The target was a bacterial DUF2442 domain-containing protein, or possibly a single domain of it. Its site consisted mainly of strands and adjoining loops, and the binder was a nanobody.

Target sequence: MKIAQVTPRKDYSLLVVSEDGRSGAFDVRPYLTSPAFRALEDWNEFSRVRNGGYFIEWRCGADLCADTVEARWT

Starting nanobody: EVQLVESGGGVVQPGGSLRLSCAASGFTSSIGSMYWYRQAAGIERELIASISSSGNTHYADSVKGRFTISRDNSENTMYLQMNSLRAEDTGLYYCVKLDFDDDYEDPNAYVWGQGTLVTVSS

Backbone model:
Amino acid sequence: MKIAQVTPRKDYSLLVVSEDGRSGAFDVRPYLTSPAFRALEDWNEFSRVRNGGYFIEWRCGADLCADTVEARWT
Amino acid sequence: EVQLVESGGGVVQPGGSLRLSCAASGFTSSIGSMYWYRQAAGIERELIASISSSGNTHYADSVKGRFTISRDNSENTMYLQMNSLRAEDTGLYYCVKLDFDDDYEDPNAYVWGQGTLVTVSS
């Protein structure tokens, strides 16, 4: 899946739109307990999410594979 | 100021191998994800391989099984190992990095290297 758009939400979910037009919400909260994602508990860090095409990434070094998003988004 | 410098391009016979390097410098935040694009004459740029800061990789179908992207974070360098090269792999290969801090008007801003030329011919 190639990602067209990522929008952060205050409930720590991401609204994701794929290039083929599908969309869904992906809950990041289960990941915040891991060391790589812990910095995202700060809204200022979470909200600065970037679209890497085949993965979603943050400045702190956390990333999510687009296939993981596709498998779990609702 | 972020700069990306590619090297390792050249002329090689079909079936041969090349290893491209991309040295990153001048960054003030985490290095982040890095990408290889290629451009053949008359064709738009194609994303062929990407590697995230955590080491996750993605490959275009046209290069899967033949190309391997890797990185050395201690030297801030990314590599592309190209095996079983074909004539259609000929093109200009660009190292690319997402810019997290600089372009408030373009959230998808990228930093591009100058490119290194790969020619596959007998």
């Amino acid at each position: 899946m190639k990602i067209a758009q990522v929008t952060p939400r205050k409930d720590y979910s991401l609204l994701v739109v794929s290039e083929d037009g599908r969309s869904g919400a992906f809950d990041v909260r289960p990941y915040l307990t891991s060391p790589a994602f812990r910095a995202l508990e700060d809204w200022n860090e979470f909200s600065r999410v970037r679209n890497g095409g085949y993965f979603i990434e943050w400045r702190c070094g956390a990333d999510l594979c687009a296939d993981t998003v596709e498998a779990r988004w609702t | 100021e972020v700069q990306l410098v590619e090297s390792g391009g050249g002329v090689v016979q079909p079936g041969g191998s090349l290893r491209l390097s991309c040295a990153a410098s001048g960054f003030t935040s985490s290095i982040g994800s890095m990408y290889w694009y290629r451009q053949a004459a008359g064709i738009e740029r194609e994303l062929i391989a990407s590697i995230s800061s955590s080491g996750n990789t993605h490959y275009a179908d046209s290069v899967k099984g033949r190309f391997t992207i890797s990185r050395d974070n201690s030297e801030n360098t990314m590599y592309l190992q190209m095996n079983s090269l074909r004539a259609e792999d000929t093109g200009l290969y660009y190292c690319v990095k997402l810019d997290f801090d600089d372009d408030y008007e373009d959230p998808n801003a990228y930093v591009w290297g100058q490119g290194t030329l790969v020619t596959v011919s007998s």

Numbering is sequential along each chain rather than by an antibody scheme. The target's site combined aromatic Tyr54, Phe55 and Trp58, acidic Glu57 and Asp63, and basic Arg48, Arg50 and Arg59. All structures and effects on binding were computed, not measured. Each trial modified the parent sequence, meaning the best nanobody up to that point.

## Trial 1: Ser53Thr

Ser53 in CDR2 hydrogen-bonded to the backbone of target Gly61. Ser53Thr did not move predicted binding and was not kept. Threonine only grazed target Gly61 and Asp63, suggesting that the original bond mattered little.

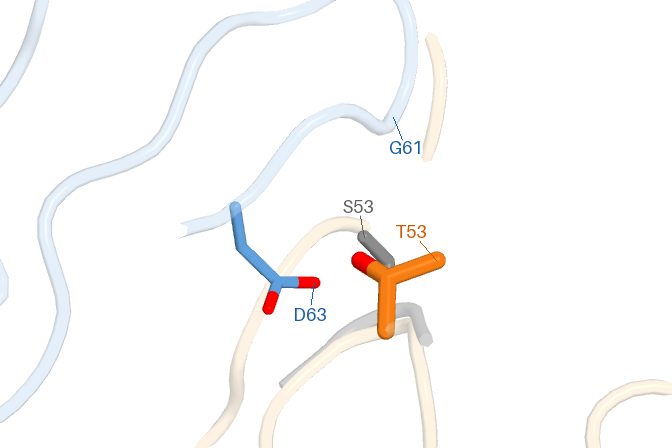
Ser53Thr beside target Gly61 and Asp63, with the old side chain gray, the new one orange and target residues blue. These views use one predicted model apiece and draw its polar contacts as dashes; the discussion ignores those that don't recur across predictions.

## Trial 2: Ser29Asp

Ser29 in CDR1 rested against target Arg59. With Ser29Asp, modelled binding held steady, and the parent sequence remained. Aspartate formed a salt bridge with that arginine, a gain perhaps offset by the cost of desolvating the charges.

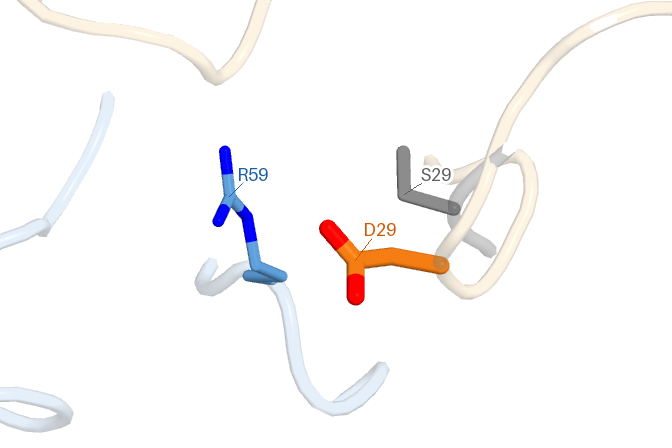
Ser29Asp with target Arg59.

## Trial 3: Ser33Val/Asp99Tyr/Ala109Lys

Ser33 in CDR1 hydrogen-bonded to target Glu57 through both backbone and side chain. In CDR3, the Asp99 backbone bonded to target Arg50, which Ala109 grazed. The variant was predicted to perform on par with the parent sequence and was set aside. Valine kept the backbone bond and packed against target Phe55 and Glu57, possibly compensating for hydrogen bonds lost here and in CDR2. Neither new CDR3 residue made steady contact.

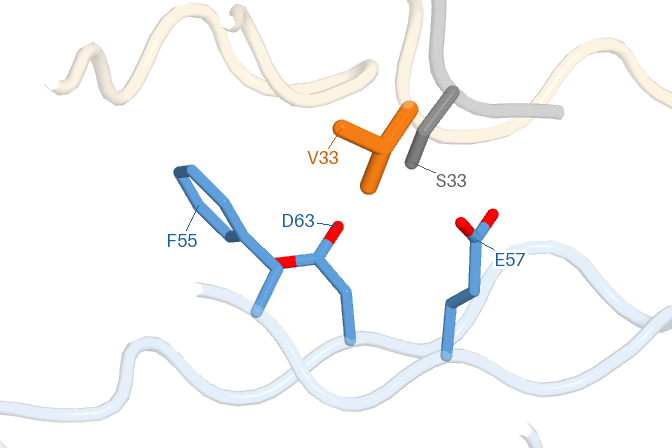
Ser33Val with target Phe55, Glu57 and Asp63.

## Trial 4: Ser50Trp/Ile51Met/Asp101Trp

In CDR2, Ser50 lay against target Phe55 and Ile51 brushed it, while Asp101 in CDR3 scarcely reached target Arg59. The combination impaired predicted binding and was discarded. No reliable pose emerged, so crowding by the tryptophans was only a possible cause.

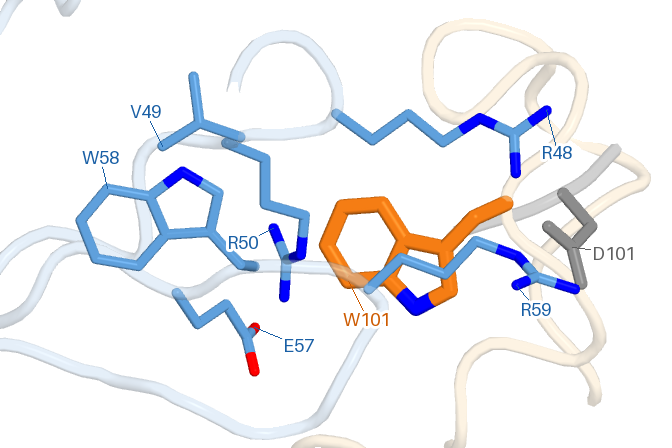
Asp101Trp near target Arg48, Arg50, Glu57, Trp58 and Arg59.

## Trial 5: Ser52Trp

Ser52 in CDR2 contacted target Phe55 and hydrogen-bonded to target Asp63. With Ser52Trp, modelled binding dropped, and serine was retained. The variant could not be placed confidently; an indole probably did not fit where the small hydroxyl had met the carboxylate.

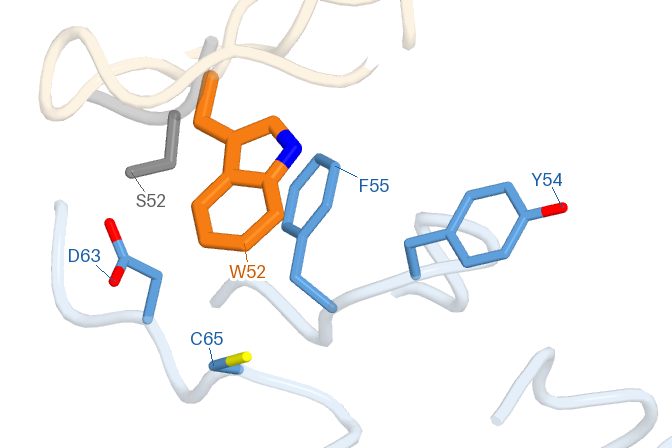
Ser52Trp with target Tyr54, Phe55, Asp63 and Cys65.

## Trial 6: Ser52Tyr

Ser52Tyr replaced the same serine beside target Phe55 and Asp63. The variant was predicted to perform worse than the parent sequence and was dropped. Its pose was also uncertain. Tyrosine retains a hydroxyl, but its ring likely held that group too far out to replace serine's.

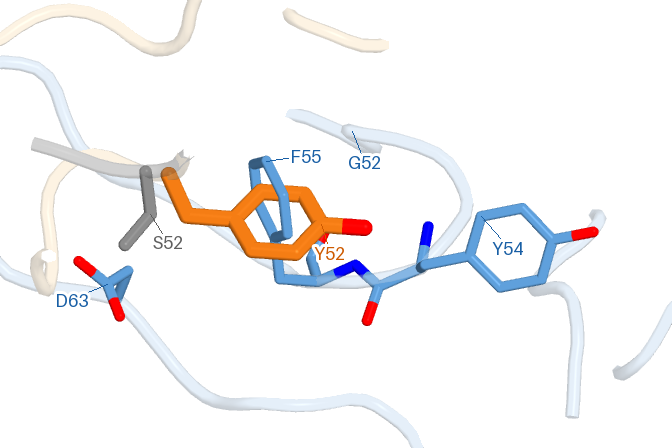
Ser52Tyr laid onto the parent pose, with target Gly52, Tyr54, Phe55 and Asp63.

## Trial 7: Ser33Tyr/Ile51Leu/Ser54Val

Ser33 bonded to target Glu57, Ile51 brushed target Phe55, and Ser54 in CDR2 held target Asp63 through backbone and hydroxyl. These substitutions weakened predicted binding and were not kept. The complex had no dependable geometry. Added bulk and the loss of the serine hydroxyls were plausible but inseparable causes.

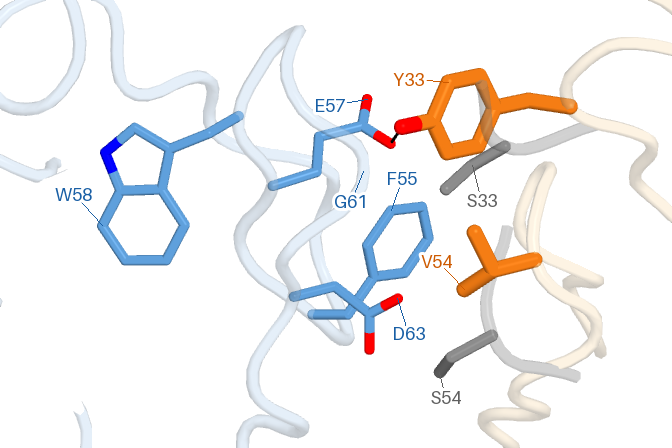
Ser33Tyr/Ser54Val with target Phe55, Glu57, Trp58, Gly61 and Asp63.

## Trial 8: Ile31Thr

Ile31 in CDR1 had no stable contact with the target. With Ile31Thr, modelled binding rose sharply, and the variant became the parent sequence. Threonine hydrogen-bonded to the backbone of target Arg59 and packed against target Arg59 and Gly61. It preserved isoleucine's branched shape while adding a hydroxyl, which probably anchored CDR1 well enough to outweigh hydrogen bonds lost by binder Tyr35 and Ser53.

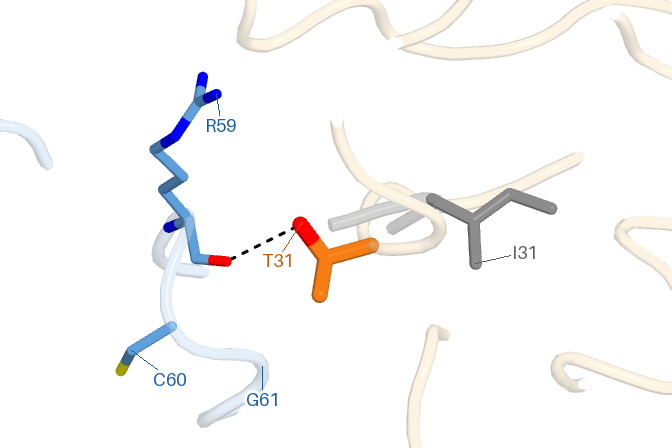
Ile31Thr with target Arg59, Cys60 and Gly61.

## Trial 9: Ser52Ile/Asn56Met/Phe100Asp

Ser52 and Asn56 in CDR2 both bonded to target Asp63, while Phe100 in CDR3 lay across target Arg50, Glu57, Trp58 and Arg59. The variant was predicted to perform far worse than the parent sequence and was rejected. No trustworthy pose was found. Removing polar partners and a broad aromatic contact together may have undermined both loops.

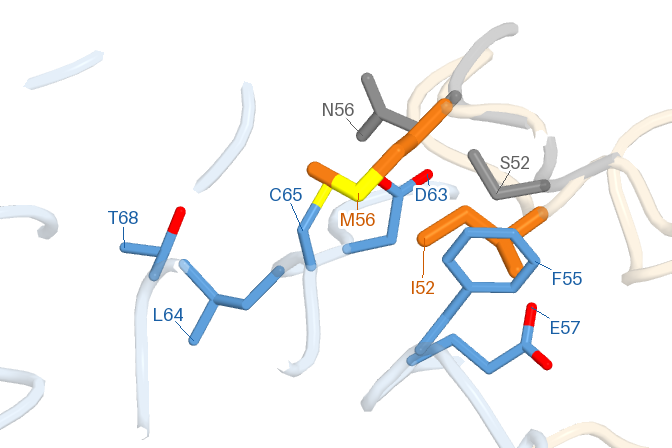
Ser52Ile/Asn56Met laid onto the parent pose, near target Phe55, Glu57, Asp63 and Cys65.

## Trial 10: Ser33Arg

Ser33 now touched target Phe55 as well as bonding to target Glu57. Ser33Arg severely impaired predicted binding and was discarded. The pose was unresolved. Because valine had been tolerated in one combination, limited room seemed a likelier cause than loss of the hydroxyl, even with an opposite charge nearby.

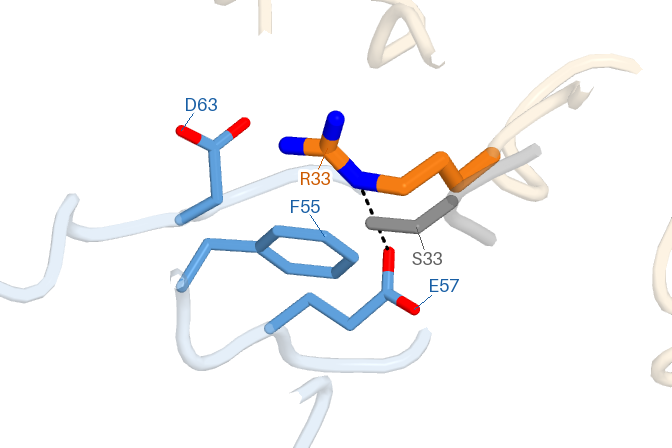
Ser33Arg with target Phe55, Glu57 and Asp63.

## Trial 11: Leu98Arg

Leu98 in CDR3 packed against target Arg50 and Glu57. With Leu98Arg, modelled binding rose greatly, and the substitution was carried forward. Arginine formed a salt bridge with target Glu57 and a hydrogen bond to the backbone of target Asn51. It also approached the like-charged target Arg50, but a new salt bridge between that residue and binder Asp103 may have eased the repulsion.

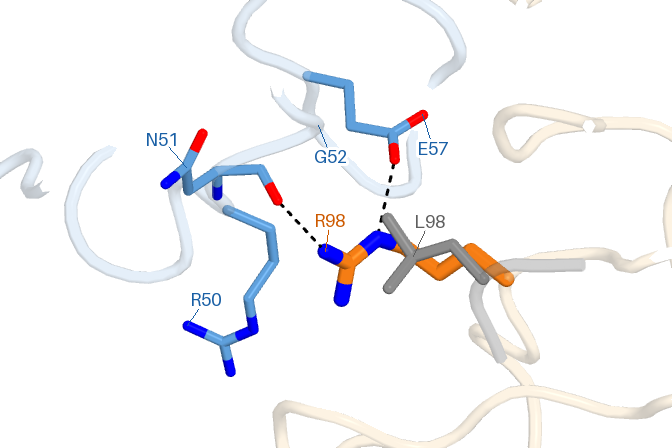
Leu98Arg with target Arg50, Asn51, Gly52 and Glu57.

## Trial 12: Tyr104Asp

Tyr104 in CDR3 leaned on target Arg48. The Tyr104Asp variant matched the parent sequence in predicted binding and was not adopted. A salt bridge to that arginine replaced the packing, apparently an even exchange.

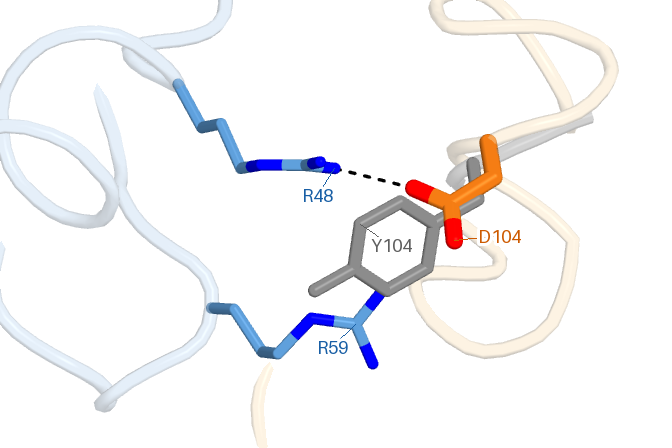
Tyr104Asp with target Arg48 and Arg59.

## Trial 13: Tyr104Glu

Tyr104Glu put a longer acid in place of the ring against target Arg48. It left predicted binding about the same, and tyrosine stayed. Glutamate hardly reached the arginine, suggesting that this position contributed little.

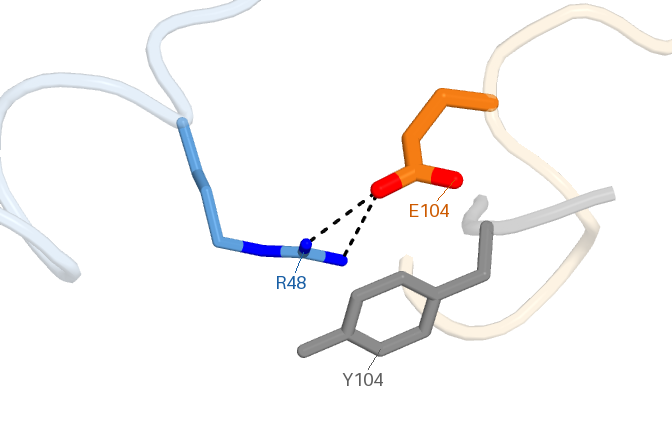
Tyr104Glu with target Arg48, the old binder laid onto the new pose.

## Trial 14: Ser53Asn

Ser53 now rested on target Gly61 and bonded through its backbone to target Asp63. With Ser53Asn, modelled binding held steady, so the parent sequence stood. Asparagine kept both contacts and added a bond to the backbone of target Gly61, which again appeared dispensable.

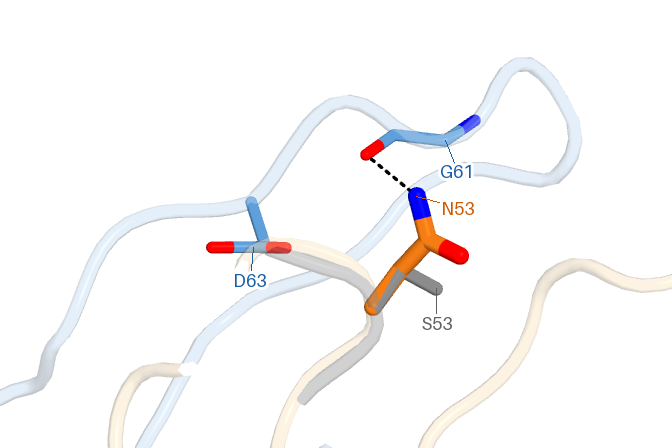
Ser53Asn with target Gly61 and Asp63.

## Trial 15: Ser50Trp/Asn56Phe/His58Met

In CDR2, Ser50 touched target Phe55, Asn56 engaged target Asp63 and Cys65, and His58 lay against target Tyr54. The variant fared far worse than the parent sequence in predicted binding and was dropped. Its pose was unreliable. Crowding and a lost hydrogen bond were possible causes; Ser50Trp had now featured in two losses but was never tested alone.

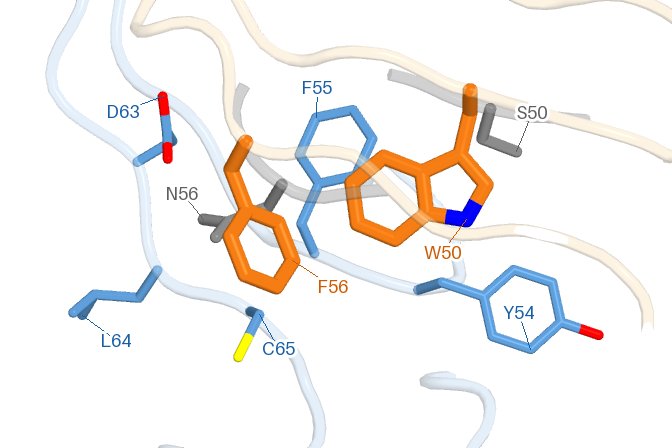
Ser50Trp/Asn56Phe with target Tyr54, Phe55, Asp63, Leu64 and Cys65.

## Trial 16: Asp99Tyr/Phe100Trp/Tyr110Arg

In CDR3, Asp99 no longer made steady contact, Phe100 covered target Arg50, Glu57, Trp58 and Arg59, and Tyr110 grazed target Asn51. The combination improved predicted binding and became the parent sequence. Trp100 covered the same residues, although its backbone bond to target Arg59 was lost. Tyr99 stayed unengaged and Arg110 only skimmed the target. Target Arg59 gained a hydrogen bond from binder Thr28 and a salt bridge with binder Asp102. The larger ring may have helped, but no variant isolated its effect.

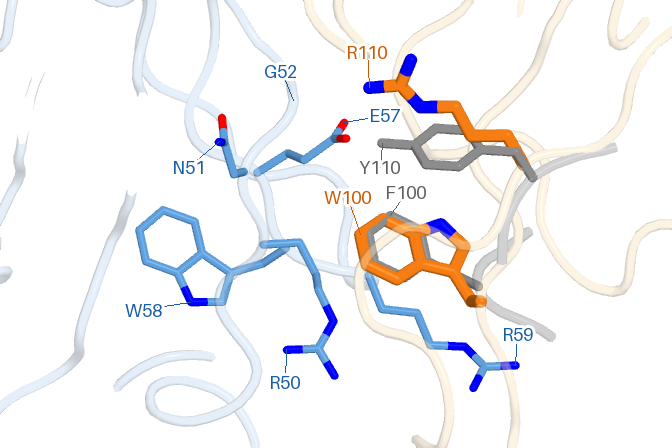
Phe100Trp/Tyr110Arg with target Arg50, Asn51, Gly52, Glu57, Trp58 and Arg59.

## Trial 17: Ser54Tyr

Ser54 bonded to target Asp63 through both backbone and side chain. With Ser54Tyr, modelled binding fell steeply, and serine was retained. Tyrosine kept the backbone bond and reached target Ala36 but lost the side-chain bond. The new packing probably could not replace that bond, which valine in trial 7 could not have supplied either.

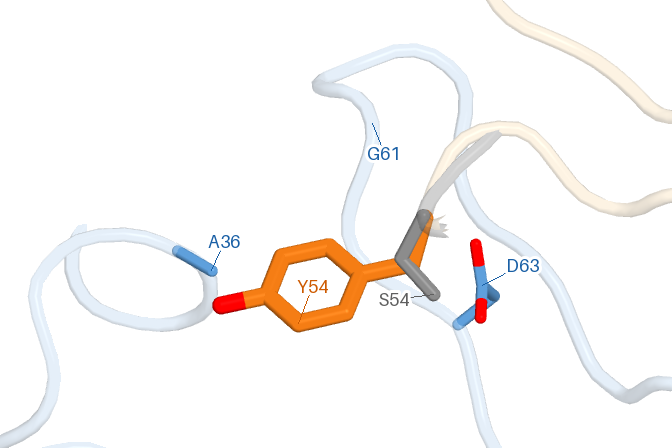
Ser54Tyr with target Ala36, Gly61 and Asp63.

## Final design and target preferences

The best design carried Ile31Thr/Leu98Arg/Asp99Tyr/Phe100Trp/Tyr110Arg and was predicted to bind far better than the starting nanobody.

Final sequence: EVQLVESGGGVVQPGGSLRLSCAASGFTSSTGSMYWYRQAAGIERELIASISSSGNTHYADSVKGRFTISRDNSENTMYLQMNSLRAEDTGLYYCVKRYWDDDYEDPNARVWGQGTLVTVSS

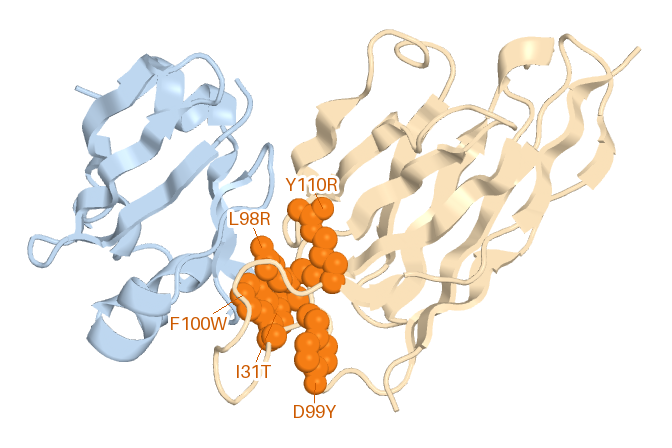
The final complex, with the target pale blue, the binder pale orange and side chains that differ from the start as orange spheres.

The predictions most clearly favored threonine at binder position 31, to bond with the backbone of target Arg59, and arginine at 98, to pair with target Glu57. They were also consistent with a large aromatic at binder position 100, spanning target Arg50, Glu57, Trp58 and Arg59, although that evidence came only from combined substitutions. Around target Asp63, they favored keeping the binder's small polar Ser52 and Ser54 and, less certainly, Asn56.

Binder positions 29, 53 and 104 tolerated the substitutions tried, but even a new salt bridge or hydrogen bond there brought no predicted gain. The predictions disfavored aromatic residues at binder positions 52 and 54, arginine at 33 and, tentatively, added bulk at 50 beside target Phe55.